Engineering an antibody Fv against an iron-molybdenum cofactor biosynthesis domain

The surface covered by the antibody consisted mostly of loops, with a pair of phenylalanines beneath VH and a stretch of accessible backbone near the C-terminus beneath VL. It belonged to the target, a dinitrogenase iron-molybdenum cofactor biosynthesis domain-containing protein from Sphingomonadaceae.

Target: MSHSALSRPEPSARTALLVTHSHEGTVLCPFFSKCDGLLIIDPDNGSREFRAREDDTPDAMCDLILKTGVHRLVLGFIGGPAAQKLRAAGIDIRLGSGALAVDELVIGFDDLPAAWAHPDGACADQ

Starting Fv: VH: QVQLVQSGAEVRKPGASVKVSCKASGDINDNLIISWVRQAPGQGLEWMGSIAVAYGEAAYAQKFQGRVTITADESTSTAYMELSSLRSEDTAIYYCARQLVFERVLVSWGKGTLVTVSS VL: DIQMTQSPSTLSASIGDRVTITCRASEGIKGYLAWYQQKPGKAPKLLIYKASTLQSGAPSRFSGSGSGTDFTLTISSLQPDDFATYYCQQWKTIPLTFGGGTKLEIK

The two are predicted to dock like this:
């Protein structure tokens, strides 16, 4: 009955971070549409990949994130519509800290504040 | 640092809408986030939502989804909160405050706007 | 939503007293907690964030402690200017939520 419950396996701990490059290195970006792109870190094998922003709209950034296939995302601020779109695709969105390096954010992902903690799909079936 | 000036008190009847403004001035940059918090008479504080002013992106408390609209005008560094379908229990002081990006705390507050809903 | 419960709701104390106000979260929030002071007729003012970090400009007689679910705000020596209502606020998850407040009355 609930086959659409998306009983997907946990494929990896690959984590995307919205980042910007500064004189002090690659840091977490404050805002969704003002970053340089996505840094993707796989903590299982240590690989790192950067995907540059294609344009400065929230929809374009959502599309970039979705193309990566990640299920874990770290950022600073996200608006409701973008968050709903990404969560509908099974992405766990966490709010980062400017005090932590990007590797620390990935390692400590489960301890980060959740961007959304409400049952978004509840309105559809209530 | 950053000063927030809110629009004046409002009186409305049940079922109407109200729109409150919050103008920021001072050391403003692209990281300005304005939060809206209300306080009913003799009651505690209730977060309604926040907006990233430069980008017009808003987040809302689920309780207010469908009734509140938070917008911004980047050119004037002004945020707006509109609450529709007003009820008597919406009578409150509505504060705007500057929210930090990563520590979601409210560091500078407006003086508040009294909204009274009465028949 | 994470509920924040403050106690006591009202506290009477004398100038010079050490005052402790508590805040309990309905689930673990680590150190994602702030304290605000609100005087009658005024907007709230941030006092402490990250559970224990004193906001710039706040008097050093204020301190915060705790982690997980149980937090305290302490005033080491109560001054007349400390008459106010104090609110805790969690920022671990959205929606941001506040405690019900503690009204501190000076005798």
């Amino acid at each position: 009955m609930s086959h659409s419950a998306l009983s997907r396996p946990e494929p990896s701990a690959r984590t995307a971070l919205l980042v910007t490059h500064s004189h002090e290195g690659t840091v977490l970006c404050p805002f969704f549409s003002k970053c340089d792109g996505l840094l993707i870190i796989d903590p299982d094998n240590g690989s790192r990949e950067f995907r540059a922003r294609e344009d400065d709209t929230p929809d374009a950034m959502c599309d970039l994130i979705l193309k990566t296939g990640v299920h874990r995302l770290v950022l600073g601020f996200i608006g409701g519509p973008a968050a709903q779109k990404l969560r509908a695709a099974g992405i766990d969105i966490r709010l980062g800290s400017g005090a932590l390096a990007v590797d620390e954010l990935v390692i400590g992902f489960d301890d980060l504040p959740a961007a959304w903690a409400h049952p978004d799909g509840a309105c559809a079936d209530q | 640092q950053v000063q927030l000036v809110q629009s004046g008190a409002e009186v409305r009847k049940p079922g109407a809408s109200v729109k409150v403004s919050c103008k920021a001035s001072g050391d403003i940059n692209d990281n300005l986030i304005i939060s809206w918090v209300r306080q009913a008479p003799g009651q505690g504080l209730e977060w309604m939502g926040s907006i990233a002013v430069a980008y017009g992106e808003a987040a809302y408390a689920q309780k207010f989804q469908g009734r509140v609209t938070i917008t911004a005008d980047e050119s004037t560094s002004t945020a707006y909160m509109e609450l529709s379908s007003l009820r008597s229990e919406d009578t409150a002081i509505y504060y705007c405050a500057r929210q930090l990006v990563f520590e979601r705390v409210l560091v500078s507050w407006g003086k508040g706007t009294l909204v009274t809903v009465s028949s | 939503d994470i509920q924040m419960t403050q106690s006591p709701s009202t506290l009477s104390a004398s100038i010079g007293d050490r005052v402790t106000i508590t805040c309990r979260a309905s689930e673990g929030i680590k150190g994602y907690l702030a304290w605000y002071q609100q005087k009658p007729g005024k907007a709230p003012k941030l006092l402490i964030y990250k559970a224990s970090t004193l906001q710039s400009g706040a008097p050093s007689r204020f301190s915060g402690s705790g982690s997980g679910t149980d937090f305290t705000l302490t005033i080491s020596s109560l001054q007349p200017d400390d008459f106010a209502t104090y609110y805790c606020q969690q920022w671990k998850t959205i929606p941001l939520t506040f405690g019900g407040g503690t009204k501190l009355e000076i005798k």

Numbering is sequential along each chain, and binder residues are marked VH or VL. Each variant was built on and compared with the reference, the best design up to that point. All structures and binding effects were computed, and would need experiments to confirm them.

Variant 1. VH F102L was combined with VL Y32I/T93V. VH F102 had lain against target L28, G76 and G96–G98, VL Y32 against target P113, and VL T93 against target A117. The prediction was that these replacements might render the binder far less potent than the reference, which was retained. No reliable pose emerged. Removing two aromatic rings plausibly cost packing, but the three effects could not be separated.

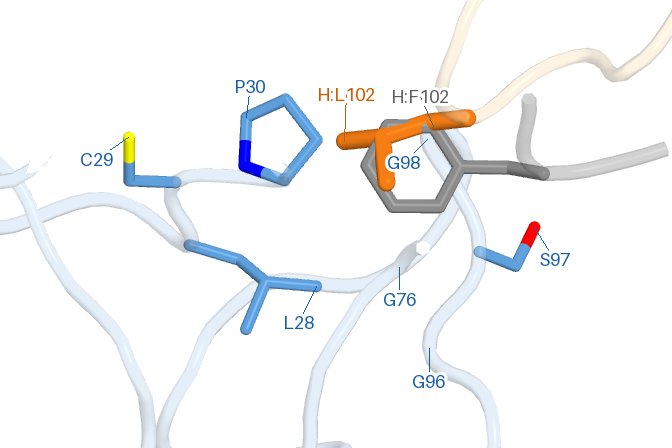
VH F102L is shown with the old side chain in gray, the new in orange, and target residues including L28, G76 and S97 in blue. The close-ups each come from a single predicted structure, whose polar contacts are dashed; only those that persist from model to model count as bonds in the text.

Variant 2. VH R104Q was paired with VL I94R. The original arginine had hydrogen-bonded to the target G76 backbone and touched target L95, while the isoleucine had grazed target A114–A117. The pair seemed inconsequential for predicted binding and was not kept. VL R94 bonded to the target I78 backbone and met target W116, but VH Q104 only brushed target L95, so gains and losses may have cancelled.

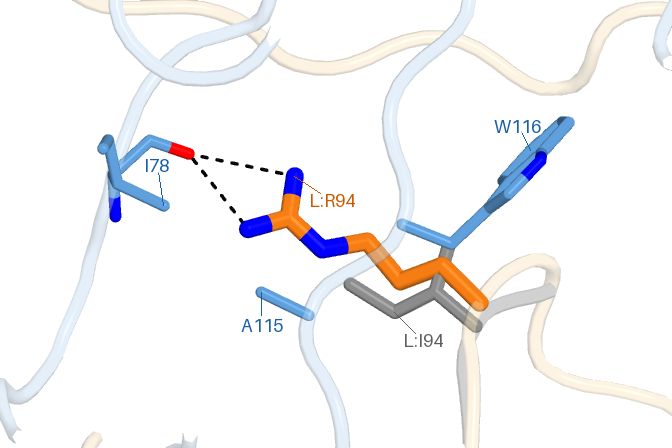
VL I94R is shown with target I78, A115 and W116.

Variant 3. VL K92R/I94Q replaced a lysine that shared a backbone hydrogen bond with target A114, along with the loosely engaged isoleucine. With both introduced, predicted affinity rose, and this became the reference. VL R92 kept that bond, added others to the backbone of target D110 and L112, and rested on target P113, while VL Q94 made only glancing contacts. Arginine's multiple hydrogen-bond donors probably suited this backbone, despite the like charge of nearby target R94.

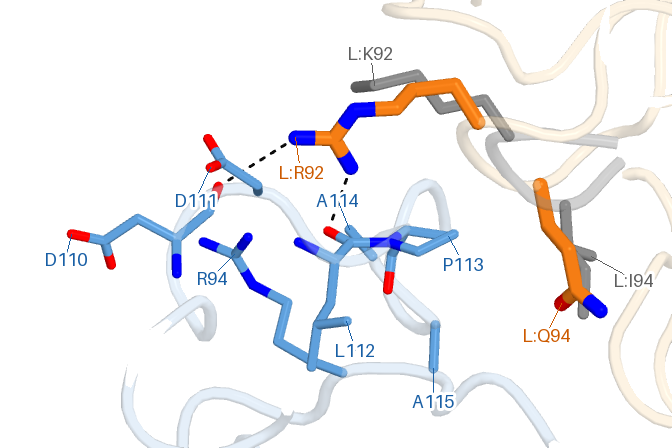
VL K92R/I94Q is shown with target R94 and D110–A115.

Variant 4. In VH N31Y/L106F, the asparagine had touched target F31, and the leucine had no lasting target contact. Owing to these replacements, the modelled interaction was reinforced, and both were carried forward. VH Y31 covered target P30 as well as F31, whereas VH F106 stayed out of contact. A ring may have suited this nonpolar patch, although an indirect effect of VH F106 was also possible.

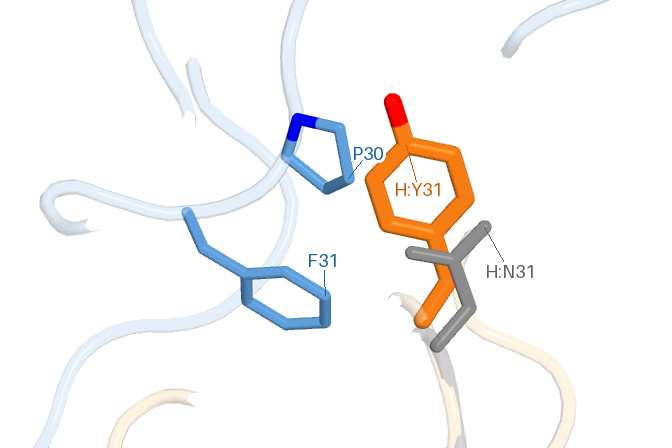
VH N31Y is shown beside target P30 and F31.

Variant 5. VH L100E/R104Q replaced a leucine without steady target contact and an arginine that bonded to the backbone of target G76 and G96 and touched target L95. In predicted binding, the pair made the binder superior to the reference, which it replaced. VH Q104 retained only the packing, VH E100 found no partner, and VH E57 left target G79. The contacts did not explain the gain.

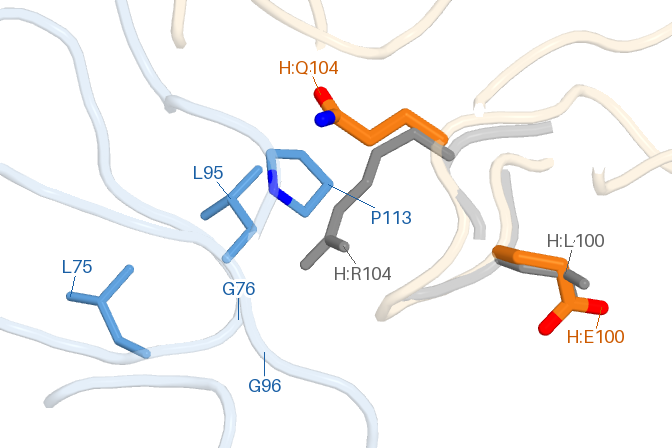
VH L100E/R104Q is shown with target G76, L95, G96 and P113.

Variant 6. VH Y31K/Q99K replaced the tyrosine lying on target P30, F31 and K34, and a glutamine with no persistent target contact. The calculation suggested that the lysines might leave the binder far less potent, so the reference stood. VH K31 still touched target P30 and F31, and VH K99 grazed target F77. VH D30 lost its salt bridge to target K34, while VH Y55 and E57 shifted their contacts, suggesting that CDR-H2 had settled less favorably.

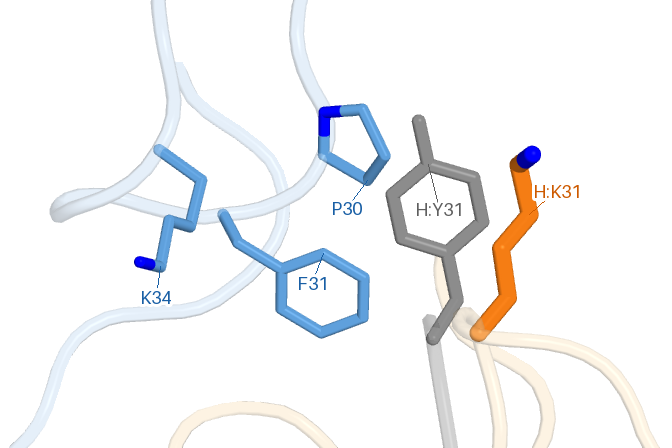
VH Y31K is shown with target P30, F31 and K34.

Variant 7. VH Y31K/Q99K/E103S repeated those replacements and also removed a glutamate that had brushed target S97. Placed in the reference, the set seemed highly unfavorable to computed binding and was discarded. VH S103 made no steady target contact, and the other shifts matched variant 6. Removing this negative charge apparently did not offset the cost of the lysine pair.

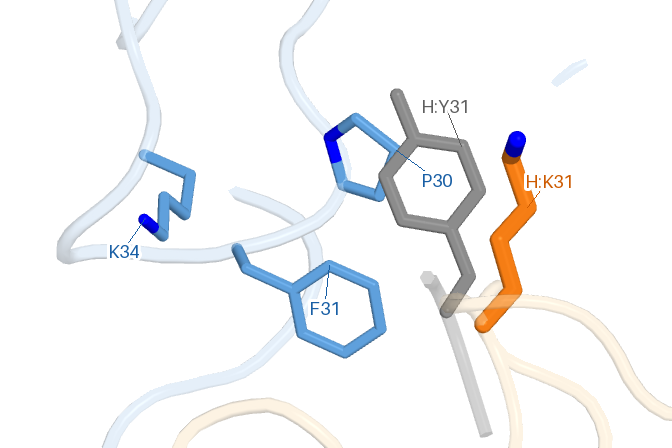
VH Y31K in this variant is shown near target P30, F31 and K34.

Variant 8. VH Y31K/V53P/Q99K joined the same two replacements to one at a CDR-H2 valine without steady target contact. With these introduced, predicted affinity rose, giving a new reference. VH K31 touched target P30, and the salt bridge to target K34 was again lost. However, VH S50 now met target F77, VH Y55 met target F31, and the VH A54 backbone bonded to target S33. Only the proline distinguished this from variant 6, and since it had no steady target contact, it probably acted by shaping the loop.

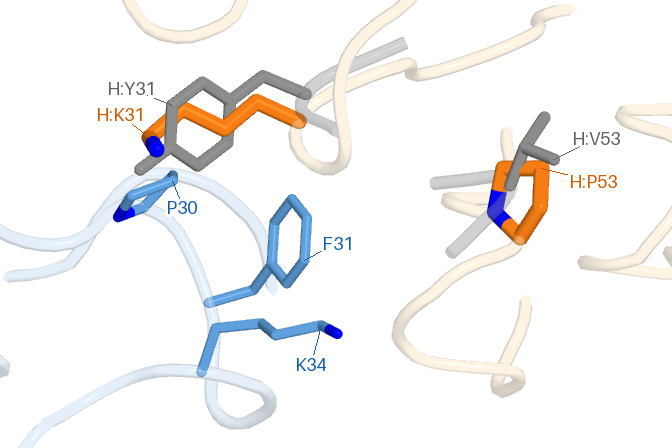
VH Y31K/V53P is shown with target P30, F31 and K34.

Variant 9. VH E57G was paired with VL K30E. The original glutamate had touched target P58 and P81 and bonded to the target A82 backbone, while the lysine had formed a salt bridge with target D111. Because of the pair, the modelled interaction was severely undermined, and neither was kept. VH G57 only skimmed target F77 and G79, and VL E30 faced target D111 with a like charge. Lost packing and repulsion probably both contributed.

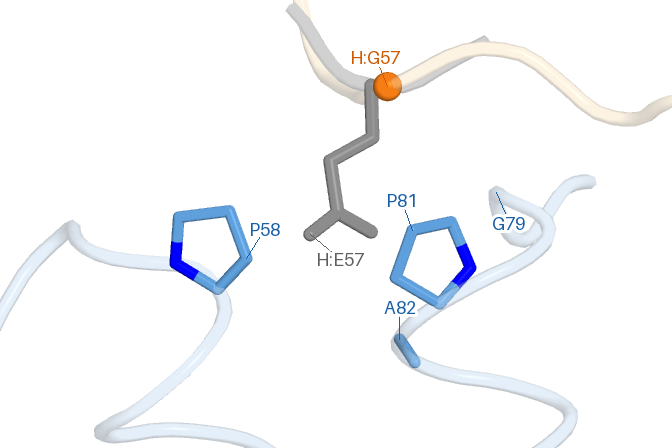
VH E57G is shown with target P58, G79, P81 and A82.

Variant 10. VH K31N/Q104P replaced residues resting on target P30 and L95, respectively. In predicted binding, the result was inferior to the reference and was set aside. VH N31 made only slight contact with target P30 and F31, while VH P104 still met target L95. Weaker CDR-H1 packing or a proline constraint on CDR-H3 may have outweighed the restored salt bridge between VH D30 and target K34.

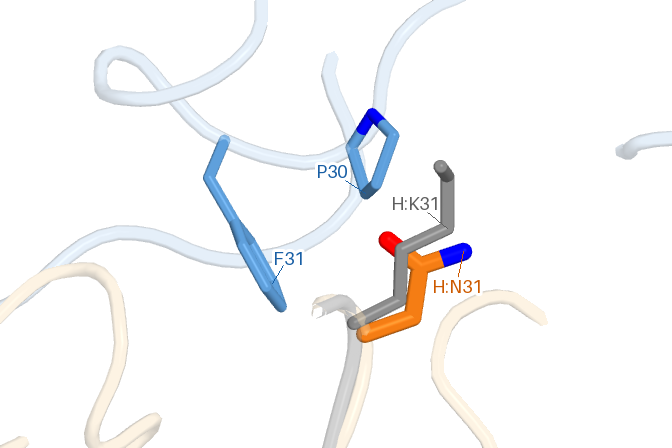
VH K31N is shown beside target P30 and F31.

Variant 11. VH Y55P accompanied VL R92K. The tyrosine had contacted target F31, F32, P58 and F77–G79, and the arginine had bonded to the backbone of target D110–L112 and A114. The pair was predicted to render the binder far less potent, leaving the reference unchanged. VH P55 reached only target S33 and P58, and VL K92 kept only the bond to target A114. Presumably proline could not fill the ring's space, nor lysine reproduce arginine's bonding.

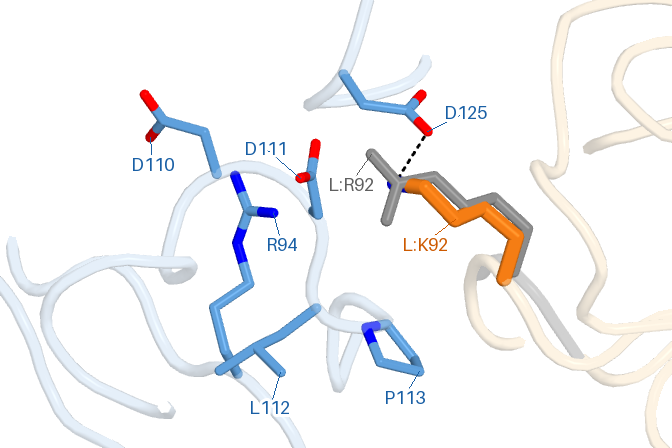
VL R92K is shown with target R94 and D110–P113.

Variant 12. VH K31D/V101I was combined with VL Y32F. Both VH residues had touched target P30, while the tyrosine had bonded to the target D111 backbone and lain on target P113. The combination seemed strongly unfavorable to predicted binding and was dropped. VH D31 moved to target F31, VH I101 added target G76, and VL F32 kept its packing without the bond. The missing hydroxyl, or an acid beside a nonpolar patch, may have been responsible.

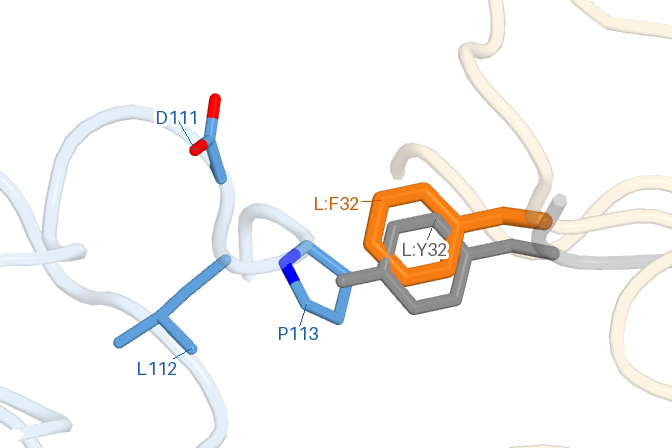
VL Y32F is shown with target D111, L112 and P113.

Variant 13. VH F102W was paired with VL T93K. The phenylalanine had covered target L28, P30, G76 and G96–G98, and the threonine had met target A117. With both introduced, predicted affinity held roughly steady, and the reference remained. VH W102 covered the same residues, and VL K93 added target A114, although VL R92 lost its bond to target D111. The site apparently accepted a larger ring without offering it new partners.

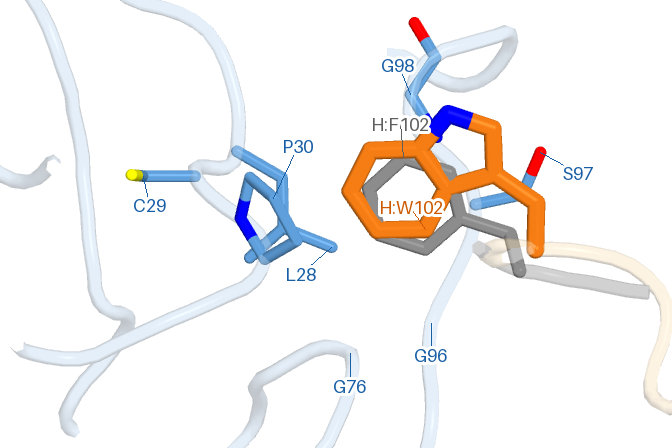
VH F102W is shown with target L28–P30, G76 and G96–G98.

Variant 14. In VH D30N/A52G, the aspartate had lain against target K34, and the alanine against target F31 and F77. Owing to these replacements, the computed interaction was greatly weakened, and the variant was rejected. VH N30 merely brushed target F31, VH G52 scarcely reached target F77, and VH S50 and Y55 lost that ring. The alanine methyl may have supported the surrounding packing, though it was not tested alone.

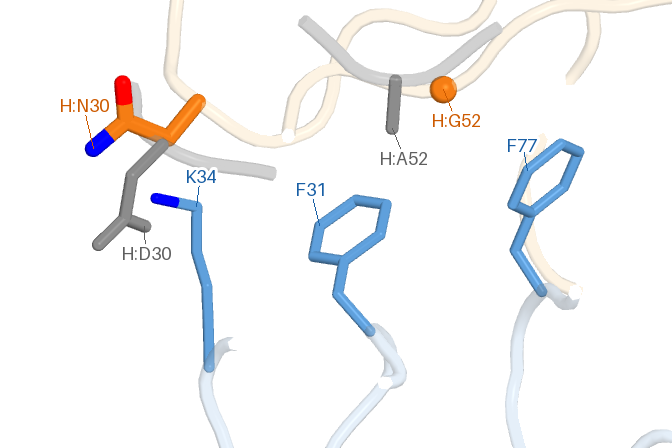
VH D30N/A52G is shown with target F31, K34 and F77.

Variant 15. VH D30M/A58Y/A59N replaced residues that had, respectively, touched target K34, shared a backbone hydrogen bond with target G80, and rested on target F77. In predicted binding, the variant was far inferior to the reference and was not adopted. VH M30 only grazed target F31, VH Y58 added target P81, and VH N59 traded its packing for a bond to the target I78 backbone. VH A54 and Y55 also lost contacts, suggesting that the larger side chains displaced CDR-H2.

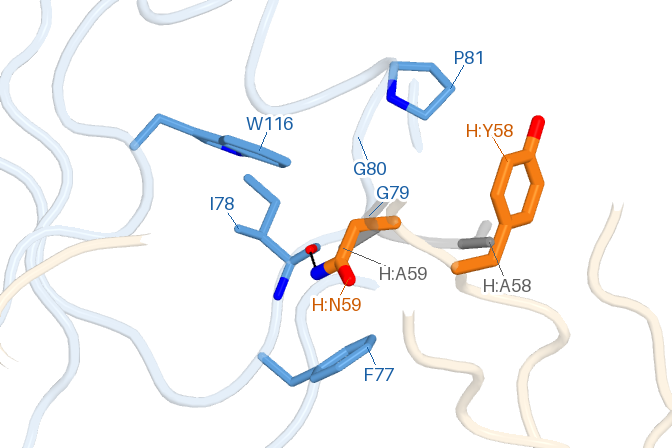
VH A58Y/A59N is shown with target F77–P81 and W116.

The best design overall was variant 8, which carried VH N31K/V53P/Q99K/L100E/R104Q/L106F and VL K92R/I94Q. It was predicted to bind far better than the starting Fv, with a confidently modelled interface.

Final Fv: VH: QVQLVQSGAEVRKPGASVKVSCKASGDINDKLIISWVRQAPGQGLEWMGSIAPAYGEAAYAQKFQGRVTITADESTSTAYMELSSLRSEDTAIYYCARKEVFEQVFVSWGKGTLVTVSS VL: DIQMTQSPSTLSASIGDRVTITCRASEGIKGYLAWYQQKPGKAPKLLIYKASTLQSGAPSRFSGSGSGTDFTLTISSLQPDDFATYYCQQWRTQPLTFGGGTKLEIK

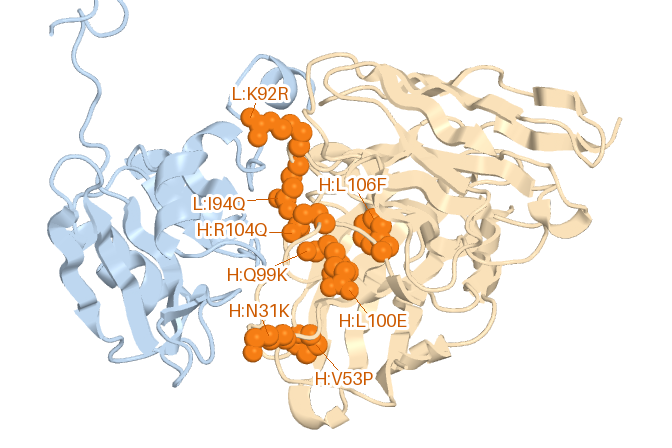
The final complex is shown with the target in pale blue, the binder in pale orange, and side chains differing from the start as orange spheres.

The predictions favored close nonpolar packing around target F31 and F77, supplied by VH I33, the small side chains of VH A52 and A59, and the ring of VH Y55. VH P53 appeared to organize this region, and VH K31 and K99 were favored only in its company. An aromatic residue at VH 102, either phenylalanine or tryptophan, suited the glycine-rich patch beside target L28, while glutamine sufficed at VH 104.

Along target D110–A117, the predictions favored hydrogen bonds to the backbone from VL Y32, R92 and Q94, with a positive charge at VL 30 facing target D111. They disfavored designs that reversed this charge, removed the aromatic rings at VH 55, VH 102 or VL 32, stripped side-chain donors from VL 32 or 92, or put glycine or added bulk into the closely fitted CDR-H2. Because those replacements came in groups, the cautions applied most firmly to the combinations tested.